A minibinder for release factor glutamine methyltransferase

Release factor glutamine methyltransferase methylates the proteins that terminate translation. The site studied here was formed mostly by helices and loops, with acidic side chains beside a small nonpolar patch.

Target sequence: MNRAQFVMTPEQSCREAFVEASSFLEKSGVYEPQNNARLLLEHVLGVYGAAYYMMQPEPFPSELRSRWEDAVTRKAAGEPAQYIIGSQEFYGLPFEVTPAVLIPRPETELLVEAVLREADRVFPDGAPLAVDIGTGSGAIAVTIASQRPRWQVGAGDISAAALQVAARNAAANGVQIDFREGDLLAPFAGMRVDILVSNPPYIPAADIAGLQPEVRDHEPRTALDGGPDGLAPYRVMLEQLALLPAPPQVIGFELGQGQARDIAALLESAGHWPEIIIVPDLAGIERHVLGVRTSEQVTKM

Starting minibinder, 79 residues: PTYEEKVRQAIRELRELAEQFPGSKRLVLKPIAGRLEAGIPEGLTKREARREERLAVYFYSEIPAKQEEALYKIFAPLT

In silico complex, binder last:
Amino acid sequence: MNRAQFVMTPEQSCREAFVEASSFLEKSGVYEPQNNARLLLEHVLGVYGAAYYMMQPEPFPSELRSRWEDAVTRKAAGEPAQYIIGSQEFYGLPFEVTPAVLIPRPETELLVEAVLREADRVFPDGAPLAVDIGTGSGAIAVTIASQRPRWQVGAGDISAAALQVAARNAAANGVQIDFREGDLLAPFAGMRVDILVSNPPYIPAADIAGLQPEVRDHEPRTALDGGPDGLAPYRVMLEQLALLPAPPQVIGFELGQGQARDIAALLESAGHWPEIIIVPDLAGIERHVLGVRTSEQVTKM
Amino acid sequence: PTYEEKVRQAIRELRELAEQFPGSKRLVLKPIAGRLEAGIPEGLTKREARREERLAVYFYSEIPAKQEEALYKIFAPLT
């Protein structure tokens, strides 16, 4: 990563500032340098969409130069843009992010969509308890609570620092969530969990060294490392279902490319869900597996 | 034009763009057009359309930058 300081040329338009930073980031080896420069400039200017494009021919505000140079310098050194900005949009909601949490990914929005769709079918008139395991920034839990205000929502993480971020995000989004610190499902022992959702760490431990440096070096290792084969958190969570009075009627997992069949087989072997659904993302990559048991299927079983 | 008419125009343009690039680009653009279409009876909002734009741009990642501009132009009347 480039450790040189970015120094903005004086008296530029916002467009010229964008081009200069994009070129600097490209020379520094930054992935997607134009997209990163745009994200940082929108943030520094405090304008987005049409307002951002309307500002492009305008003089760059000189009072923002120091913030712009700092943001671009940090990005050139490999820091994720979202940590520089301090936030990430997820499911149309704002989320604070710090290095204590994984930056929420758009694929994970599709996990939430799939879980809400299936849970609405299972609980059409109810107020189920949904639990988000490995909540990180709280992106899944906060979104579920926002989308289904009558539901009860719990969220767990092994990191107290992550839970502090998630609690601030719950407050900022006006939702109430039962946050618990602990190892996967353990803090929810004895509770009737109707819906279990998780984007756990799923990267095989040996593969972490090969991740993009931006991810490998800046996002928390505990959010990445899924053990030797990437499946350890899934196995532990499924074993931990024995701590609950009954298995959840809806379970949903995000997973890495190539893991869908293995995780579907784990759900099938557990024997709690007559319906096992593999869900591709919008690029066609299988990213999610759900297990569903309806009230009718419980009666018939 | 009504907001629904703007949405239907955007759907047509997404499907038209998808025809230019069969394969992986069709896989992304067709689902996005379908998601917008499904939202019409639900009263698709500007905020929901903006979210669909963000998803389209994200999952369209193998596509050259000029195609991202096309996506932004298609969504502009909706957002």
């Amino acid at each position: 990563m480039n450790r040189a300081q970015f120094v903005m040329t004086p008296e530029q338009s916002c467009r010229e500032a964008f081009v200069e930073a994009s070129s600097f980031l490209e020379k520094s080896g930054v992935y997607e340098p134009q997209n990163n420069a745009r994200l940082l400039l929108e943030h520094v200017l405090g304008v987005y969409g049409a307002a951002y494009y309307m500002m492009q021919p305008e003089p760059f505000p000189s009072e923002l130069r120091s913030r712009w140079e700092d943001a671009v310098t940090r990005k050139a050194a490999g820091e994720p843009a979202q940590y520089i900005i301090g936030s990430q949009e997820f499911y149309g909601l704002p989320f604070e992010v710090t290095p204590a949490v994984l930056i929420p990914r758009p694929e994970t929005e599709l996990l939430v969509e799939a879980v809400l769709r299936e849970a609405d079918r299972v609980f059409p008139d109810g107020a189920p308890l949904a639990v988000d395991i490995g909540t990180g920034s709280g992106a899944i839990a906060v979104t579920i609570a926002s989308q289904r205000p009558r539901w009860q929502v719990g969220a767990g993480d092994i990191s107290a620092a992550a839970l502090q971020v998630a609690a601030r995000n719950a407050a900022a989004n006006g939702v109430q969530i039962d946050f618990r610190e602990g190892d996967l499902l353990a803090p929810f022992a004895g509770m009737r969990v109707d819906i279990l959702v998780s984007n756990p760490p799923y990267i095989p431990a040996a593969d972490i060294a090969g991740l993009q440096p931006e991810v490998r070096d800046h996002e928390p290792r505990t959010a990445l490392d899924g053990g030797p084969d990437g499946l350890a958190p899934y196995r532990v969570m499924l074993e931990q279902l024995a701590l609950l009075p009954a298995p959840p009627q809806v379970i949903g997992f995000e997973l890495g490319q190539g893991q869908a069949r293995d995780i579907a087989a784990l759900l099938e072997s557990a024997g709690h869900w007559p319906e096992i659904i593999i869900v591709p993302d919008l690029a066609g990559i299988e990213r999610h597996v759900l297990g569903v048991r309806t009230s009718e299927q419980v009666t018939k079983m | 034009p009504t907001y629904e008419e703007k949405v239907r125009q955007a759907i047509r343009e997404l499907r038209e763009l998808a025809e230019q690039f069969p394969g992986s680009k069709r896989l992304v653009l067709k689902p996005i057009a379908g998601r917008l279409e499904a939202g019409i009876p639900e009263g698709l909002t500007k905020r929901e359309a903006r979210r669909e734009e963000r998803l389209a741009v994200y999952f369209y990642s193998e596509i050259p930058a000029k195609q991202e501009e096309a996506l932004y132009k298609i969504f502009a009347p909706l957002t």

All structures and binding effects were computed rather than measured, and may be mistaken. Each variant was compared with the working design, the best one up to that point.

The first trial made R35I in the binder's second helix, where the arginine formed a salt bridge with target E113 and lay against target L282. Predicted binding was far weaker. Isoleucine found no lasting partner, the binder shifted, and its V28 and R54 lost their packing against target A283 and E89, respectively. A short, neutral side chain probably could not replace the charge pair that helped position the binder.

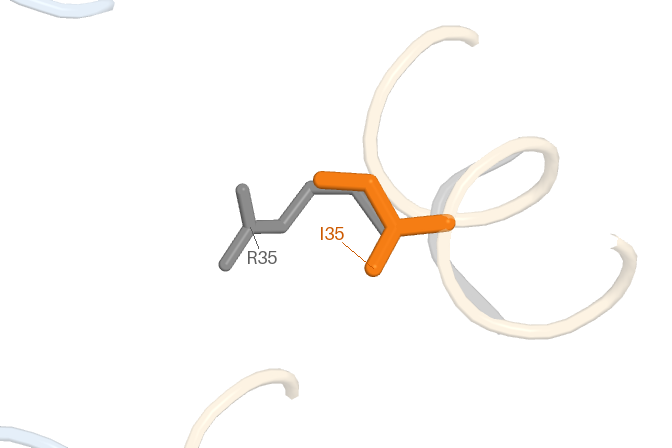
R35I, with the old binder laid onto the new pose; close-ups show the old side chain gray, the new one orange and any target residues blue. Each close-up shows one of several predicted models, with close polar atoms joined by dashes; the description keeps to bonds found in a majority of the models.

In the third helix, F59Y added a hydroxyl to a ring nestled among target P106, E107, L110, D281 and L282. The modelled interaction was about as strong as before. Tyrosine hydrogen-bonded to D281 and reached A283 but left P106, E107 and L110, apparently an even exchange.

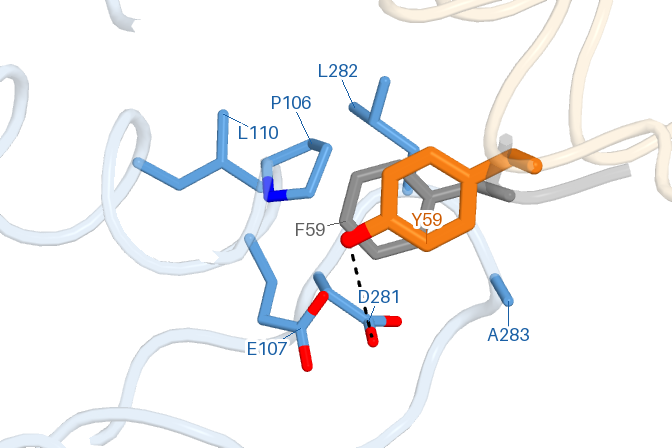
F59Y with target P106, E107, L110 and D281 to A283.

R54F, in the same helix, replaced an arginine that formed salt bridges with target E89 and E109. This variant underperformed in silico. Phenylalanine rested on target P106, and among other rearrangements binder R50 paired with E89. The new contacts seemingly did not repay the loss of a positive charge between the glutamates.

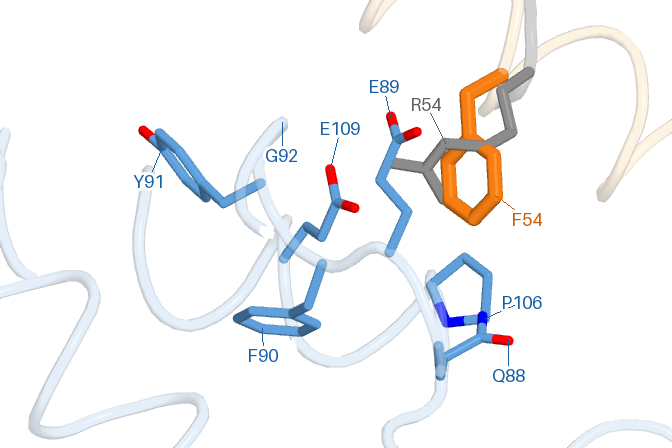
R54F with target Q88 to G92, P106 and E109.

P31N changed a second-helix proline that only grazed target L282. The modelled interaction got stronger, and the variant became the working design. Asparagine lay against L282 and hydrogen-bonded to its backbone. That bond may explain the gain, although removing proline, which disrupts helical hydrogen bonding, could also have helped.

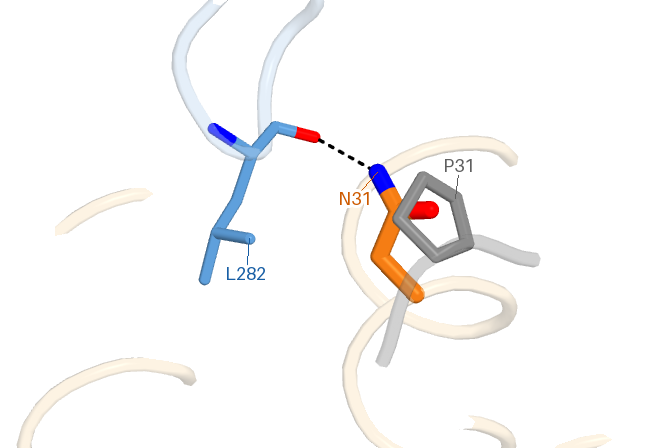
P31N beside target L282.

The next substitution, R47K, altered a third-helix residue with no persistent target contact. Predicted binding was essentially unchanged. Lysine preserved the charge and merely brushed target G92.

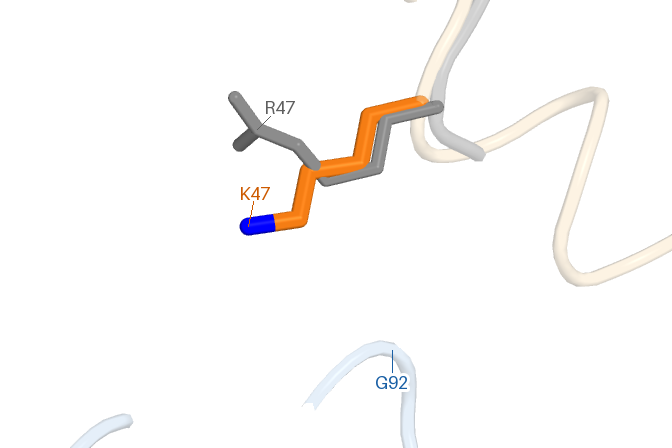
R47K beside target G92.

S61G removed a side chain that had no regular partner on the target, in the loop after the third helix. By the model, this variant was more likely to bind, and it was carried forward. Glycine made only glancing contact with target N35, so any benefit may have come from its greater backbone freedom.

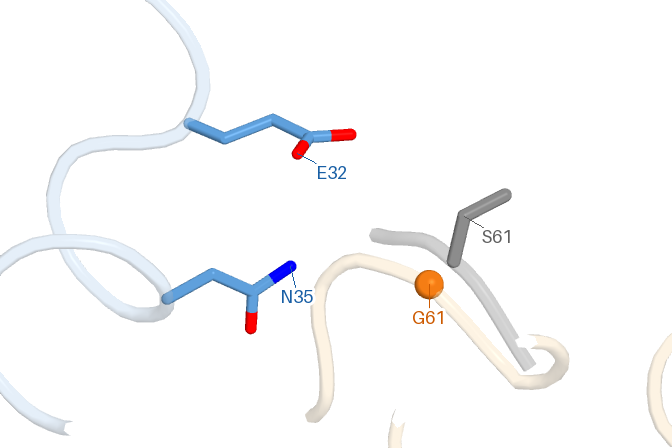
S61G with target E32 and N35.

R47K was then tried with G61 in place, the arginine still lacking a stable contact. The variant performed on a par with the working design in silico. Lysine now settled against target G92, but that contact appeared to be worth little.

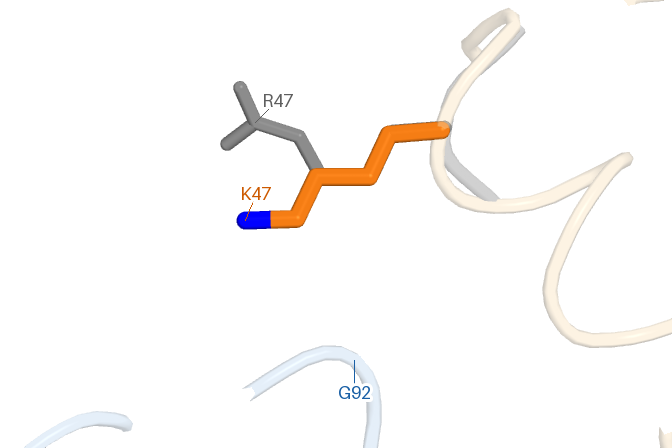
R47K in the G61 background, beside target G92.

At the end of the third helix, Y60M replaced a tyrosine that did not consistently touch the target. The variant outperformed the working design in silico and took its place. Methionine did not engage the target either, but binder E62 gained packing against target N35 and a hydrogen bond to its backbone. The effect was plausibly indirect, through the set of the adjoining loop.

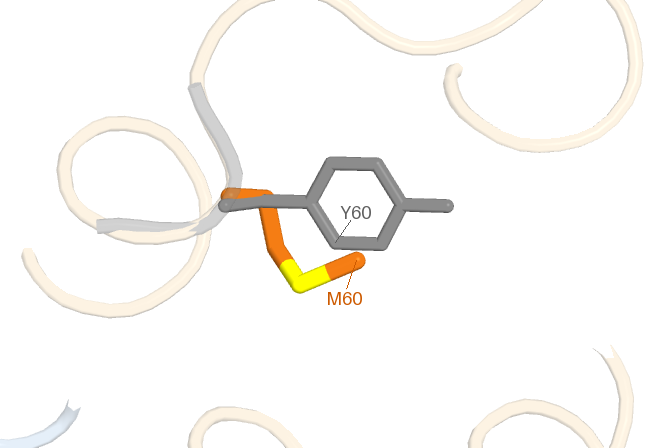
Y60M, with no target residue near enough to draw.

E62D shortened that loop glutamate, which touched target E32, Q34 and N35 and hydrogen-bonded to the backbone of Q34 and N35. The model found binding about equally likely. Aspartate kept the backbone bonds, and the loop gained further hydrogen bonds to Q34 and N35. Its negative charge sat close to E32, however, perhaps cancelling the benefit.

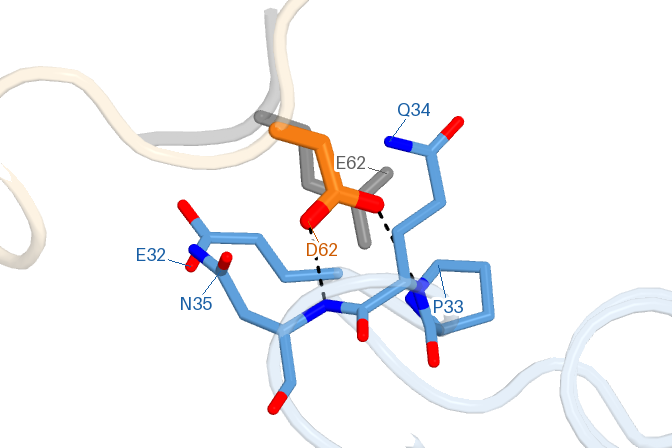
E62D with target E32, P33, Q34 and N35.

L55Y enlarged a third-helix residue in light contact with target P106, E109 and L282. Predicted binding stayed level. Tyrosine pressed against these residues and L110 and hydrogen-bonded to E109, while binder R51 lost its salt bridges to target E109 and E113. Closer packing may have been offset by poorer charge pairing.

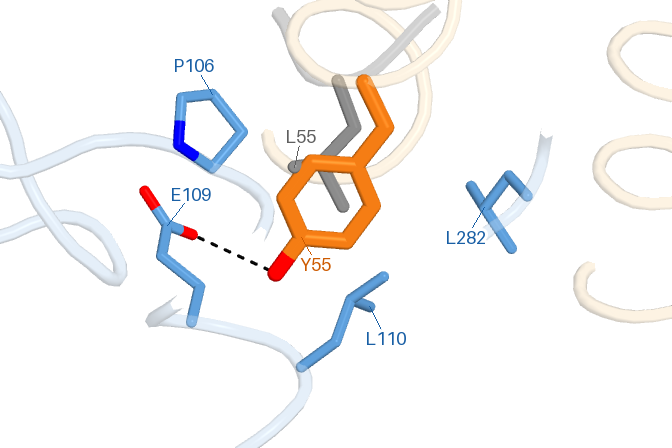
L55Y with target P106, E109, L110 and L282.

Back in the loop, I63Q put a polar side chain where isoleucine had skimmed target Q34. There was no clear change in the modelled interaction. Glutamine touched Q34 just as lightly, as might suit a peripheral position.

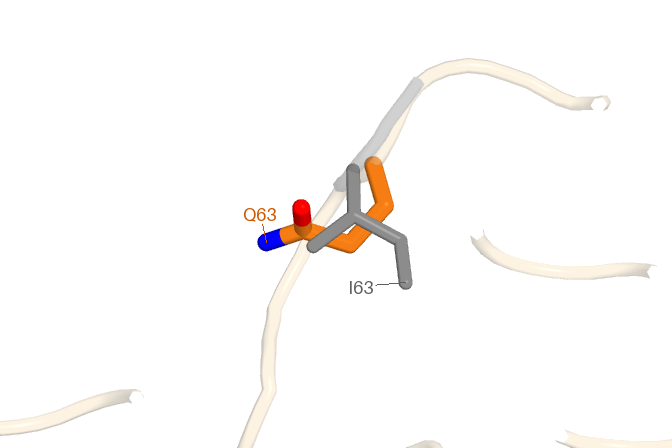
I63Q, with no target residue near enough to draw.

S24A took the hydroxyl from a second-helix serine resting on target A283. The variant roughly matched the working design in silico. Alanine made looser contact with A283, suggesting that little depended on this packing.

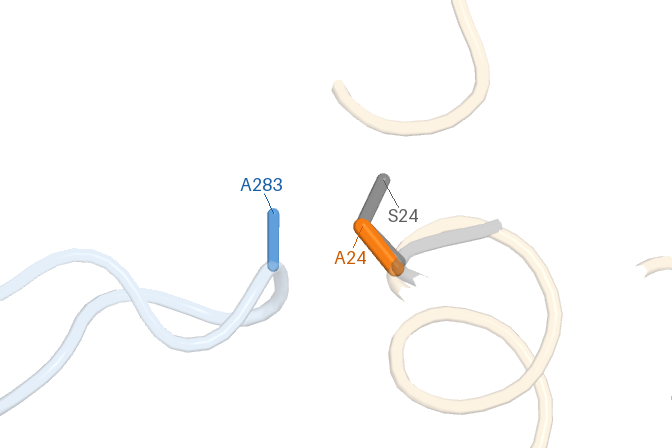
S24A beside target A283.

One helical turn along, V28I enlarged another residue lying against target A283. Binding was predicted to be much the same. Isoleucine kept the contact, and binder L27 reached A283 as S24 left it. Such small gains and losses probably balanced.

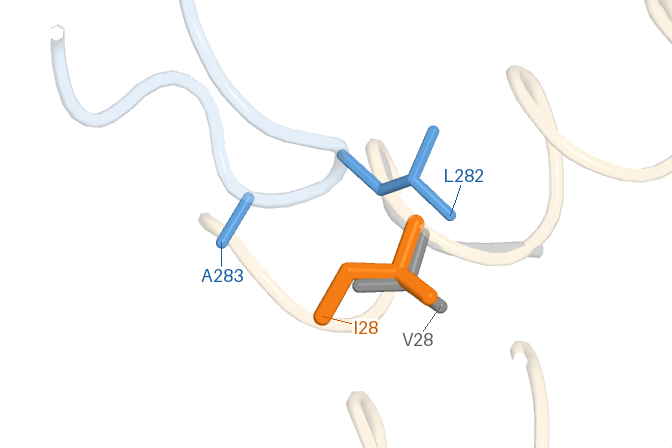
V28I with target L282 and A283.

E62F put an aromatic ring in place of the loop glutamate that met target E32 and bonded to the backbone of Q34 and N35. The modelled interaction held at about its former strength. Yet phenylalanine maintained no target contact, so the contacts did not explain the result. This also cast doubt on E62 as the source of the Y60M gain.

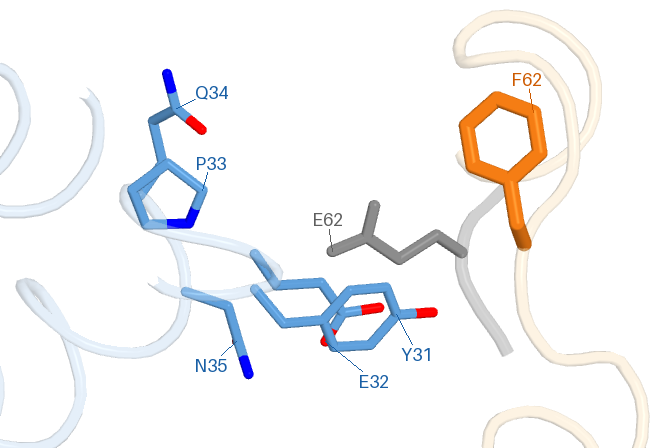
E62F with target Y31 to N35.

T79L changed the binder's C-terminal residue, which had no settled contact with the target. It made no appreciable difference to predicted binding. Leucine likewise stayed out of the interface, the likely reason.

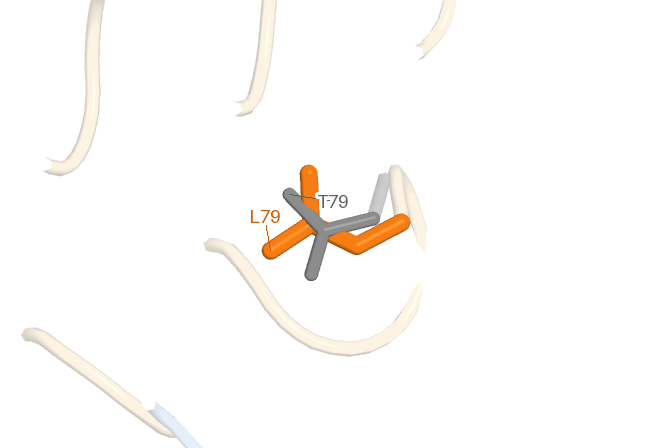
T79L, with no target residue near enough to draw.

The best design overall carried P31N, S61G and Y60M, and was predicted to bind far more tightly than the start.

Its sequence: PTYEEKVRQAIRELRELAEQFPGSKRLVLKNIAGRLEAGIPEGLTKREARREERLAVYFMGEIPAKQEEALYKIFAPLT

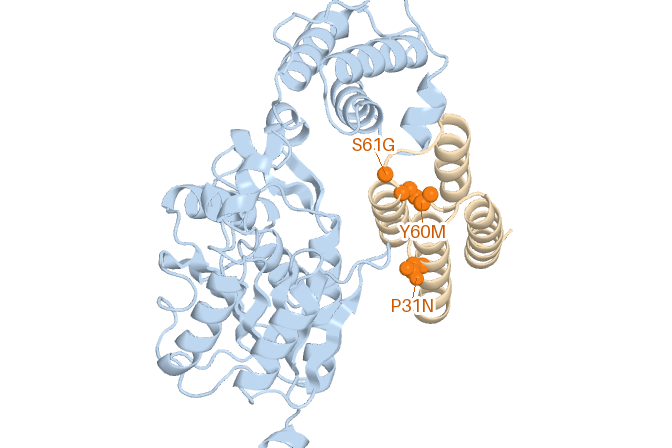
The final complex, with the target pale blue, the binder pale orange and the side chains that differ from the start as orange spheres.

The predictions favored a binder that met the target's glutamates with arginines: R35 at E113, R54 at E89, and R51 at E109 and E113. Hydrophobic replacements were the changes to avoid, at R54 and above all at R35. Beside these charges, the aromatic binder residues Y58 and F59 covered target P106 and E107, with F59 extending to L110 and L282 and tolerating tyrosine. Binder E68, E69 and Y72 covered the area around target R38 and Y53, although they, like R51 and Y58, were never varied.

The model also preferred asparagine to proline at binder position 31, within bonding reach of the target's L282 backbone, along with methionine at 60 and glycine at 61, where the third helix gave way to a loop. Extra packing or hydrogen bonds alone did not ensure a predicted gain, particularly when they displaced salt bridges or brought like charges together.